# Edits to a minibinder against a DUF3037 protein

The target is a DUF3037 domain-containing protein from Actinomycetota. Its site consists of a strand available for backbone pairing, a neighbouring helix, a long loop joining the two, and the N-terminal segment.

Target sequence: MSEQPIPYQYFLLRAVPRPEREEFLNVGVVLYAEDLDALAVAWHVDADRLRALDPRLDLDALRLALDHLQATATGGGSAGMARARRRGALFGWLAAPRSTLVQPGPVHGGVCLRTPHGSGAGDPESDHDVDPLTATLAHLMTRHVLLP

Starting minibinder, 75 residues: MIITINYYEGRDGKLYFEISVSPNGREIGFIPFAAKDLERLLDRFLREYLSRESRERVVSAAREIVRRFERWKAQ

Structure prediction before any mutation:
């Protein structure tokens, strides 16, 4: 039996310094795979871009909010509720609309799968060591958050 | 090799796909396309990287995404 596809849901994290201007910058990704009960977060703050958007933005407060969100999602010590076995409920709570500095975008979906090989083409040693969700999270970060 | 198939609803209400092939530390992305073109483009684009069996699994996964999207819209 070949590896099964892994469905996932994700949303982007938005930094919204002044909501009345209807402007934001993407600063992260929250990724959830129900079949694996897996919830992951990645984020990156580009100070130059955010200062161009709002020169008064408290970047340390933004980083702290993102760090706390990531700790909550991964079950760190300061996020006692994340020890619950129902990461889907946590994903839903994180996706709920808020008026905070960090806001969720719309929920999107996707599927990832590991393919063992073609005729030996590609990068053979690396493929079987890569976790599909980790690779997916990195892809979404590169596509939507990080600049070229 | 890790393949991701992301989907989103366009402003026209249609389902669009973005497919990425991500060997460890490398990403090969391509332009989003509509679901009706999915099988043809996957066969052409991924033939160099994937066996026929693997391409068929990607198409099957994408078709399931379409079915789930259509069920969601009908509710």
């Amino acid at each position: 039996m070949s590896e099964q596809p892994i469905p996932y849901q994700y949303f982007l994290l938005r930094a919204v310094p002044r909501p009345e201007r209807e402007e934001f910058l993407n600063v992260g990704v929250v990724l959830y795979a129900e079949d694996l009960d897996a919830l992951a977060v990645a984020w990156h703050v580009d100070a130059d871009r955010l200062r161009a958007l709002d020169p008064r933005l408290d970047l340390d407060a933004l980083r702290l909010a993102l760090d706390h969100l990531q700790a909550t999602a991964t079950g760190g010590g300061s996020a006692g509720m994340a020890r619950a076995r129902r990461r889907g409920a946590l994903f839903g709570w994180l996706a709920a609309p808020r008026s905070t500095l960090v806001q969720p975008g719309p929920v999107h979906g996707g599927v990832c799968l590991r393919t063992p090989h073609g005729s030996g083409a590609g990068d053979p040693e690396s493929d079987h060591d890569v976790d599909p969700l980790t690779a997916t999270l990195a892809h979404l970060m590169t596509r939507h958050v990080l600049l070229p | 090799m890790i393949i991701t198939i992301n989907y989103y609803e366009g402003r026209d209400g249609k389902l669009y796909f973005e497919i990425s092939v991500s060997p460890n530390g490398r990403e090969i992305g391509f332009i989003p396309f509509a679901a009706k073109d999915l099988e043809r483009l996957l066969d052409r684009f991924l033939r160099e990287y994937l066996s026929r069996e693997s391409r068929e699994r990607v198409v099957s996964a994408a078709r399931e995404i379409v079915r789930r999207f259509e069920r969601w819209k009908a509710q």

The binder's first strand pairs with the target's G109–T115 strand through the backbones of binder M1, I3, I5 and Y7. Its second and third strands face H139 and R143 on the target helix, while its second helix lies against target S2, P5 and L113. All structures and binding outcomes here are computational estimates, and none has been measured. Edits are always to the binder, and each variant is compared with the parent, the best design up to that point.

Variant 1. The binder bearing I5K is predicted to engage the target far less tightly than the parent does. I5 sits in the paired strand, its backbone hydrogen-bonded to target V111, and with lysine there the binder has no reliable placement. A charge is probably hard to accommodate beside this nonpolar stretch.

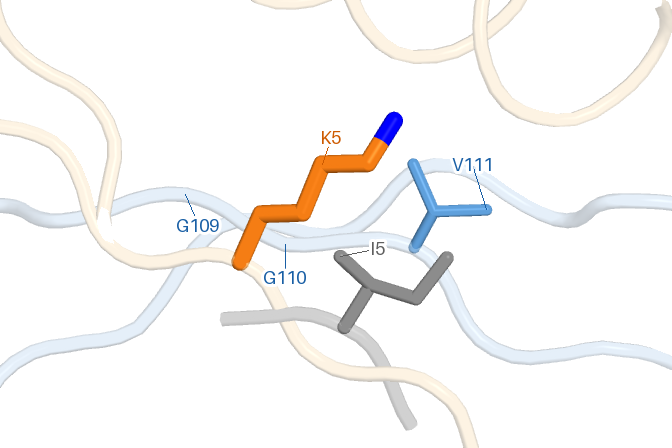
I5K beside target G109, G110 and V111, with the old side chain gray, the new one orange and target residues blue. Throughout, dashed lines are the polar contacts of just the one model drawn; only those that persist from model to model count as bonds in the text.

Variant 2. The modelled complex with the L50N variant is about as tight as the parent's. The loop leucine rests against target T115, which asparagine only grazes, so this packing seems to contribute little. The parent keeps L50.

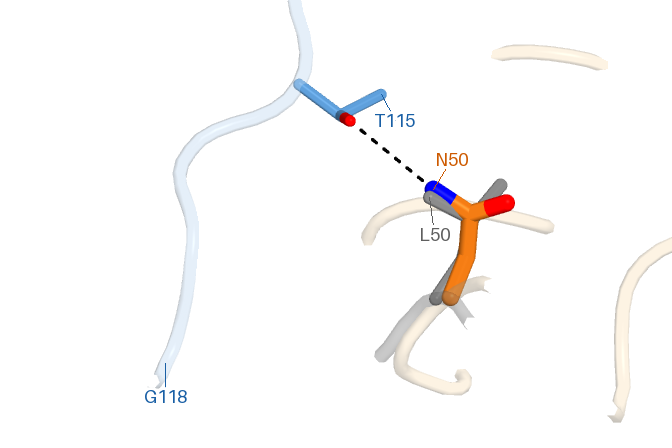
L50N with target T115 and G118.

Variant 3. Against the parent, I3L+L50V is predicted to leave binding essentially unchanged. In the first strand, L3 keeps the backbone bond and packing with target L113 but gives up target T115, which V50 still touches from the loop. These conservative edits preserve the pairing, and neither is carried forward.

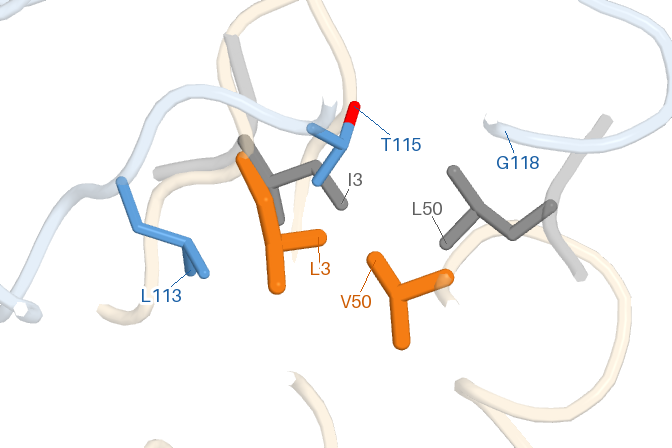
I3L+L50V with target L113, T115 and G118.

Variant 4. The binder bearing E39D is expected to hold the target less tightly than the parent does. E39, in the first helix, has no lasting contact with the target, yet the variant cannot be placed with confidence. The contacts do not explain this result.

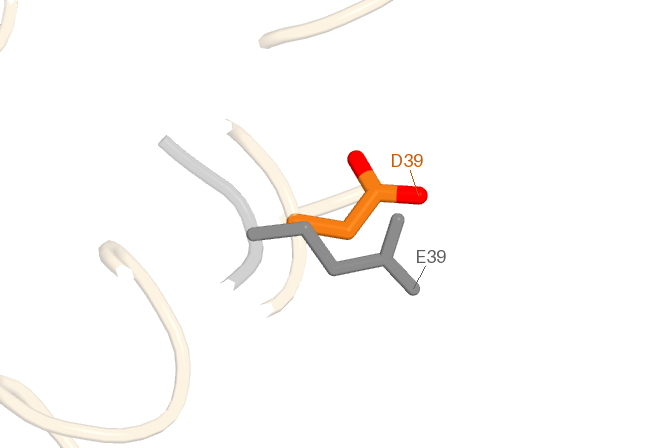
E39D laid onto the parent's pose, with no target residue near enough to draw.

Variant 5. The complex with the P23R variant is predicted to be far tighter, and this design becomes the parent. Both residues merely brush target D127 from the second strand. Elsewhere, binder T4 gains packing on target H139 and binder I5 on target V111, while the salt bridge to target R143 passes from binder E18 to E27. Proline constrains the backbone and lacks an amide hydrogen, so removing it may let the sheet settle better.

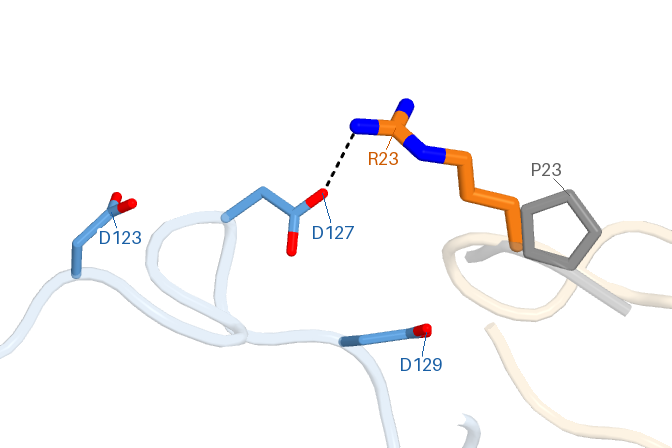
P23R with target D123, D127 and D129.

Variant 6. Against the new parent, E27Y+F30V is predicted to make a far poorer binder. In the third strand, Y27 lies against target H139 but loses glutamate's hydrogen bond to it and the salt bridge to target R143. F30 covers both residues, whereas valine reaches only R143. Either edit could be responsible.

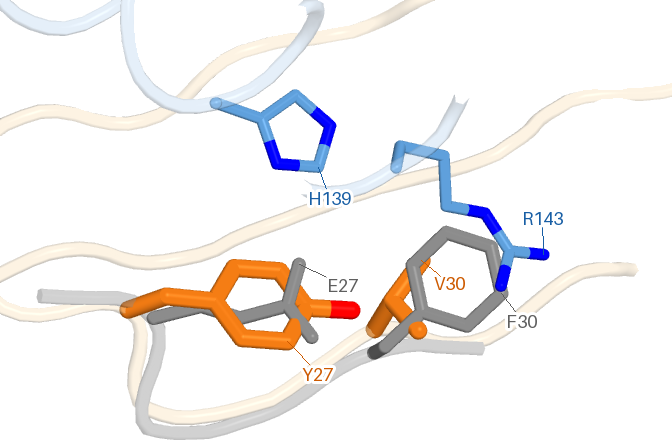
E27Y+F30V with target H139 and R143.

Variant 7. The binder bearing N6M is computed to engage the target about as tightly as the parent does. This first-strand position trades a hydrogen bond to target Y8 for packing against target H139 and L140. The exchange appears roughly even, and N6 stays.

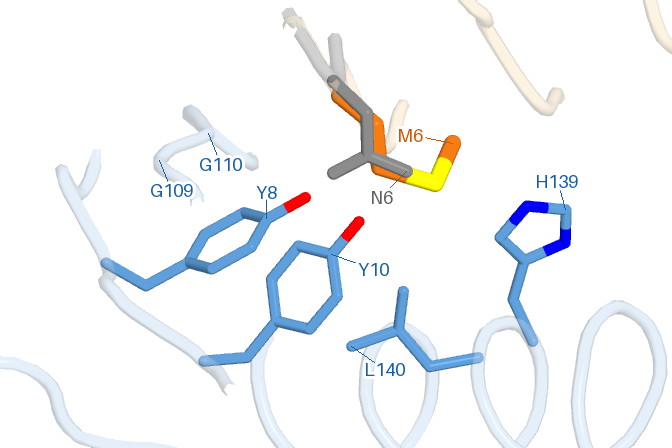
N6M with target Y8, Y10, H139 and L140.

Variant 8. The modelled complex with the I5D+N24K variant is far weaker than the parent's. I5 both pairs with and packs against target V111, while loop residue N24 only skims target D127. The variant finds no dependable pose. Given I5K, the charge at position 5 is the likelier cause, though N24K is not tested alone.

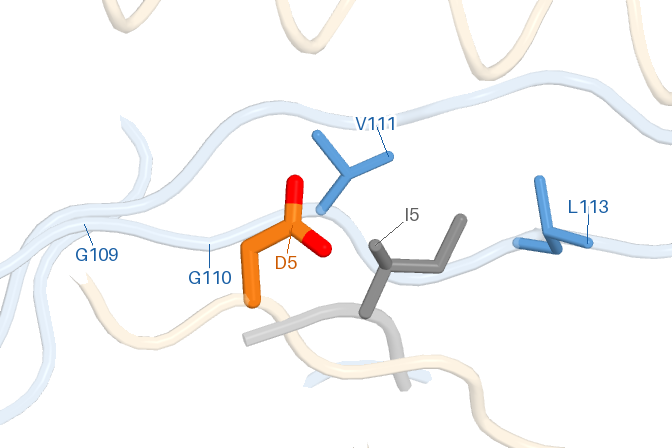
I5D with target G109, G110, V111 and L113.

Variant 9. Against the parent, R23N+R57A is predicted to leave a far poorer binder. From the second helix, R57 hydrogen-bonds to target S2 and leans on target L113, while R23 hardly reaches target D127. Neither replacement holds a contact. Losing the long side chain at 57 is a plausible cause, but the two effects cannot be separated.

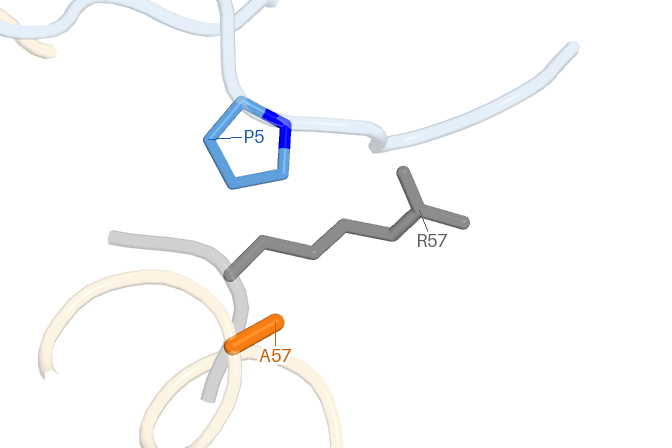
R57A near target P5, with the parent laid onto the variant's pose.

Variant 10. The binder bearing F30I is expected to engage the target far less tightly than the parent does. The third-strand phenylalanine lies across target H139 and R143, and with isoleucine the binder's position becomes uncertain. A flat ring probably suits these two planar side chains better than a branched one does, which would also fit the result with E27Y+F30V.

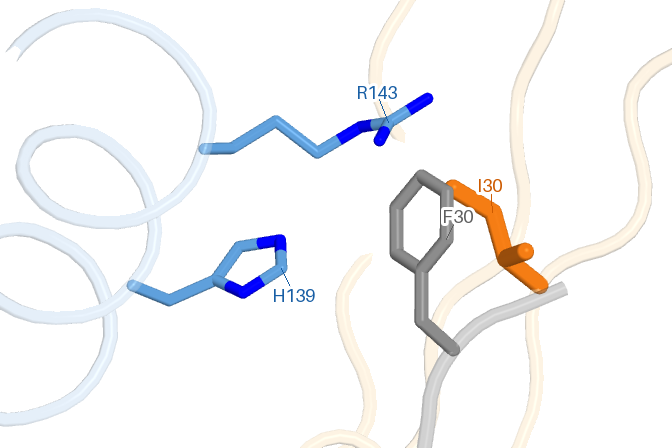
F30I with target H139 and R143.

Variant 11. The complex with the R23V variant is predicted to be about as tight as the parent's. Valine packs against target H117 in place of arginine's glancing contact with target D127. This suggests that P23R owes more to removing proline than to adding charge. R23 is retained.

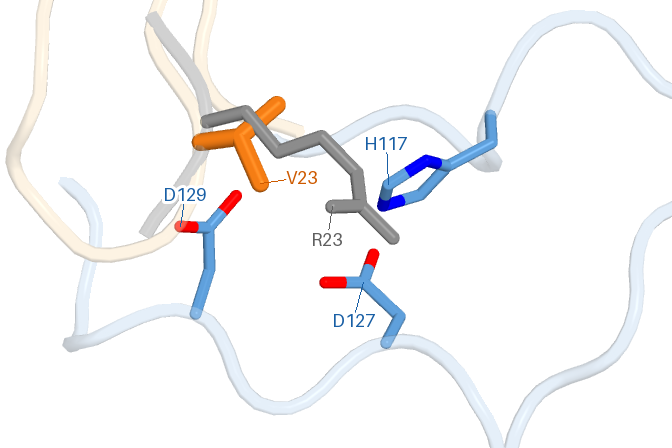
R23V with target H117, D127 and D129.

Variant 12. Against the parent, N6V+R57Y is predicted to make a poorer binder. V6 gives up the hydrogen bond to target Y8 and rests on target Y10. Y57 spreads over target S2, E3, P5 and L113 and bonds to the E3 backbone instead of S2, while binder V58 loses its contact with L113. The broader footprint apparently fails to repay these losses, though neither edit can be singled out.

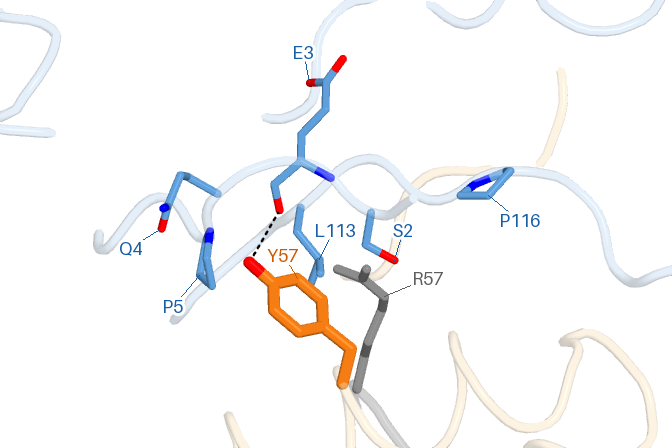
R57Y with target S2, E3, P5 and L113.

Variant 13. The binder bearing T4S+I5W is computed to hold the target far less tightly than the parent does. In the parent's first strand, T4 touches target Y8 and H139, and I5 sits against target V111. The variant has no trustworthy placement. Tryptophan may be too bulky for the strands to pair, although the methyl group lost at position 4 could also matter.

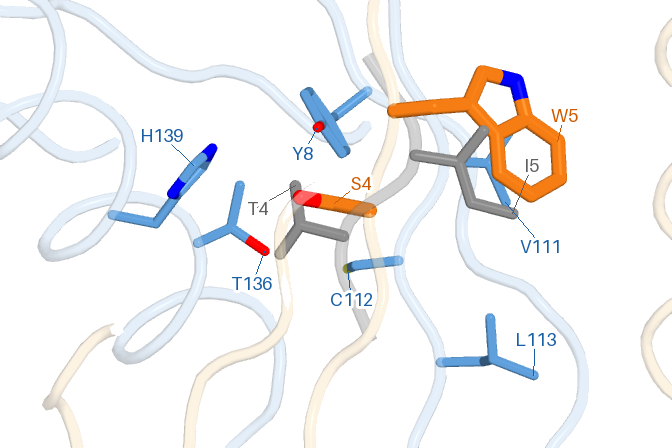
T4S+I5W laid onto the parent's pose, with target Y8, V111, C112, L113, T136 and H139.

Variant 14. The modelled complex with the E27D+A61I variant is tighter than the parent's, and both edits are carried forward. A61, in the second helix, makes no sustained contact, whereas isoleucine reaches target P5, V111 and L113, with binder I65 giving up V111. D27 keeps the hydrogen bond to target H139 and packs against it, but loses the salt bridge to target R143. Filling the hydrophobic patch is the more obvious source of the gain, though the edits are not tested apart.

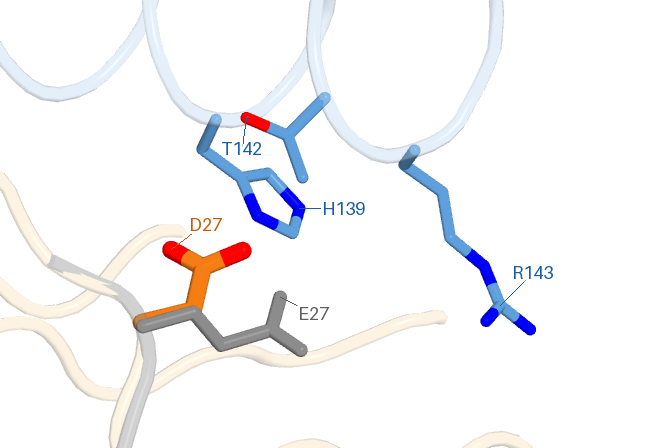
E27D with target H139, T142 and R143.

Variant 15. Against this parent, I3V is predicted to leave binding about the same. Valine preserves both the backbone bond and the packing with target L113. Taken with the earlier leucine variant, this suggests that several aliphatic side chains serve here. The parent keeps I3.

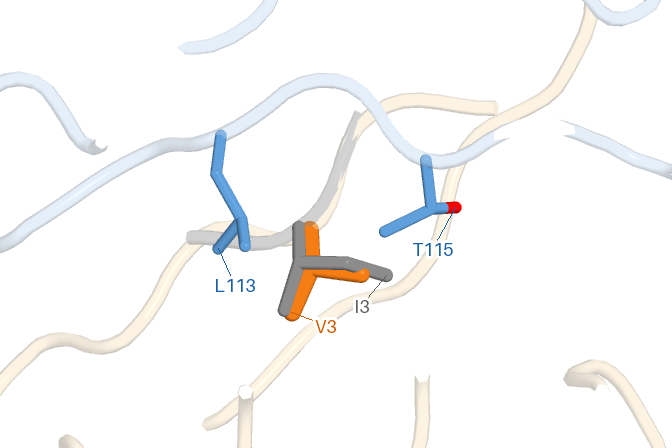
I3V with target L113 and T115.

Variant 16. The binder bearing I2Y is expected to engage the target less tightly than the parent does. Near the start of the first strand, I2 lies against target R114, P132 and A135. Tyrosine keeps these, adds target C112, D129 and D131, and bonds to the backbone of target V130. The added contacts do not account for the decline, though the ring may crowd the target loop or shield its acidic residues from water.

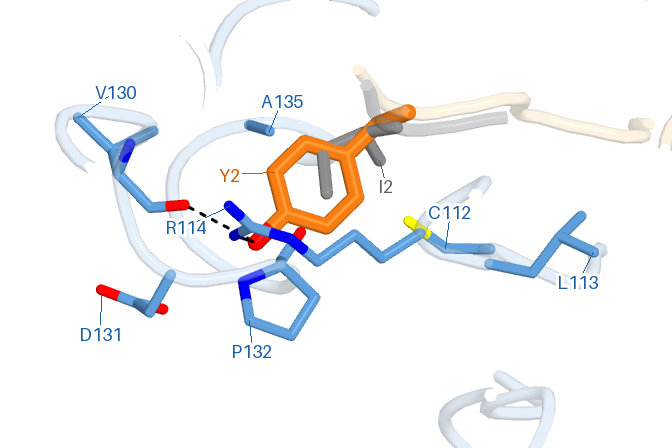
I2Y with target C112, R114, V130, D131, P132 and A135.

Variant 17. The complex with the T4F variant is predicted to be tighter, and this design becomes the parent. Threonine here touches only target T136, while phenylalanine spans target C112, A135, T136 and H139. The ring probably fills the space between the target's strand and helix. Binder N6 gains a hydrogen bond to target H139 and binder M1 one to target E125, although binder I2 and I3 give up some packing.

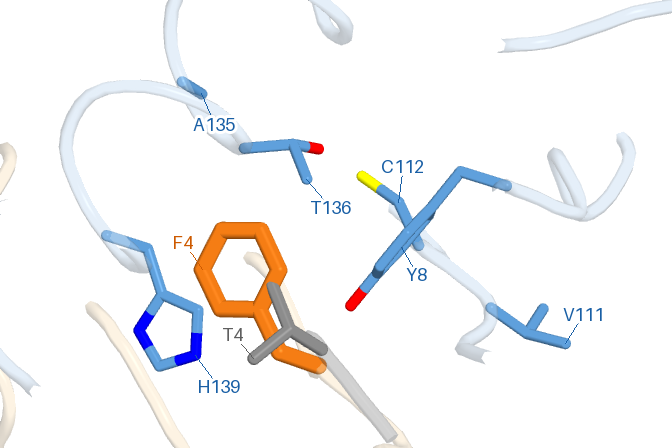
T4F with target C112, A135, T136 and H139.

Variant 18. Against the parent, N24S is predicted to leave binding much as it is. In this parent, loop residue N24 hydrogen-bonds to target P124, S126 and D127. Serine keeps bonds to S126 and D127 but loses those to the P124 and S126 backbones, and binder M1 and R23 each lose a bond to the same target loop. These bonds seem to add little, and N24 stays.

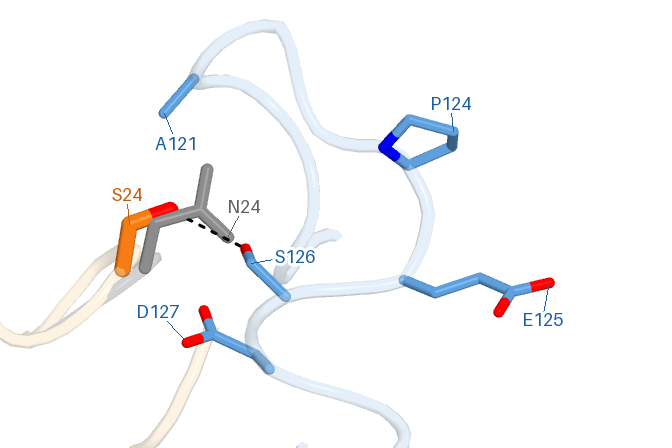
N24S with target P124, E125, S126 and D127.

The best design overall is variant 17, which carries T4F+P23R+E27D+A61I. It is predicted to bind far more tightly than the starting design, and its interface is modelled with confidence.

Final sequence: MIIFINYYEGRDGKLYFEISVSRNGRDIGFIPFAAKDLERLLDRFLREYLSRESRERVVSIAREIVRRFERWKAQ

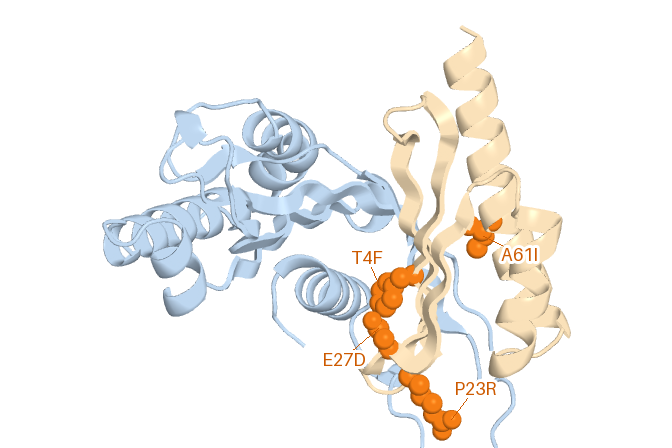
The final complex, with the target pale blue, the binder pale orange and the side chains that differ from the start as orange spheres.

The predictions favor a binder whose first strand pairs with target G109–T115 through positions 1, 3, 5 and 7, with hydrophobic packing on either side. Position 5 does best with isoleucine, while position 3 accepts isoleucine, leucine or valine. Facing the target helix, phenylalanine is preferred at both 4 and 30. On the other side, the favored design has isoleucine at 61 against target P5 and V111, and arginine at 57 reaching the target's N-terminus. Position 23 does well with arginine or valine, and positions 6, 24 and 50 allow some latitude.

The predictions argue against proline at 23, a charge or probably a very bulky residue at 5, a branched aliphatic residue at 30, tyrosine at 2 and, for reasons the interface does not show, aspartate at 39. Extra contacts alone do not ensure tighter predicted binding, and the packing that appears to help lies right beside the paired strands.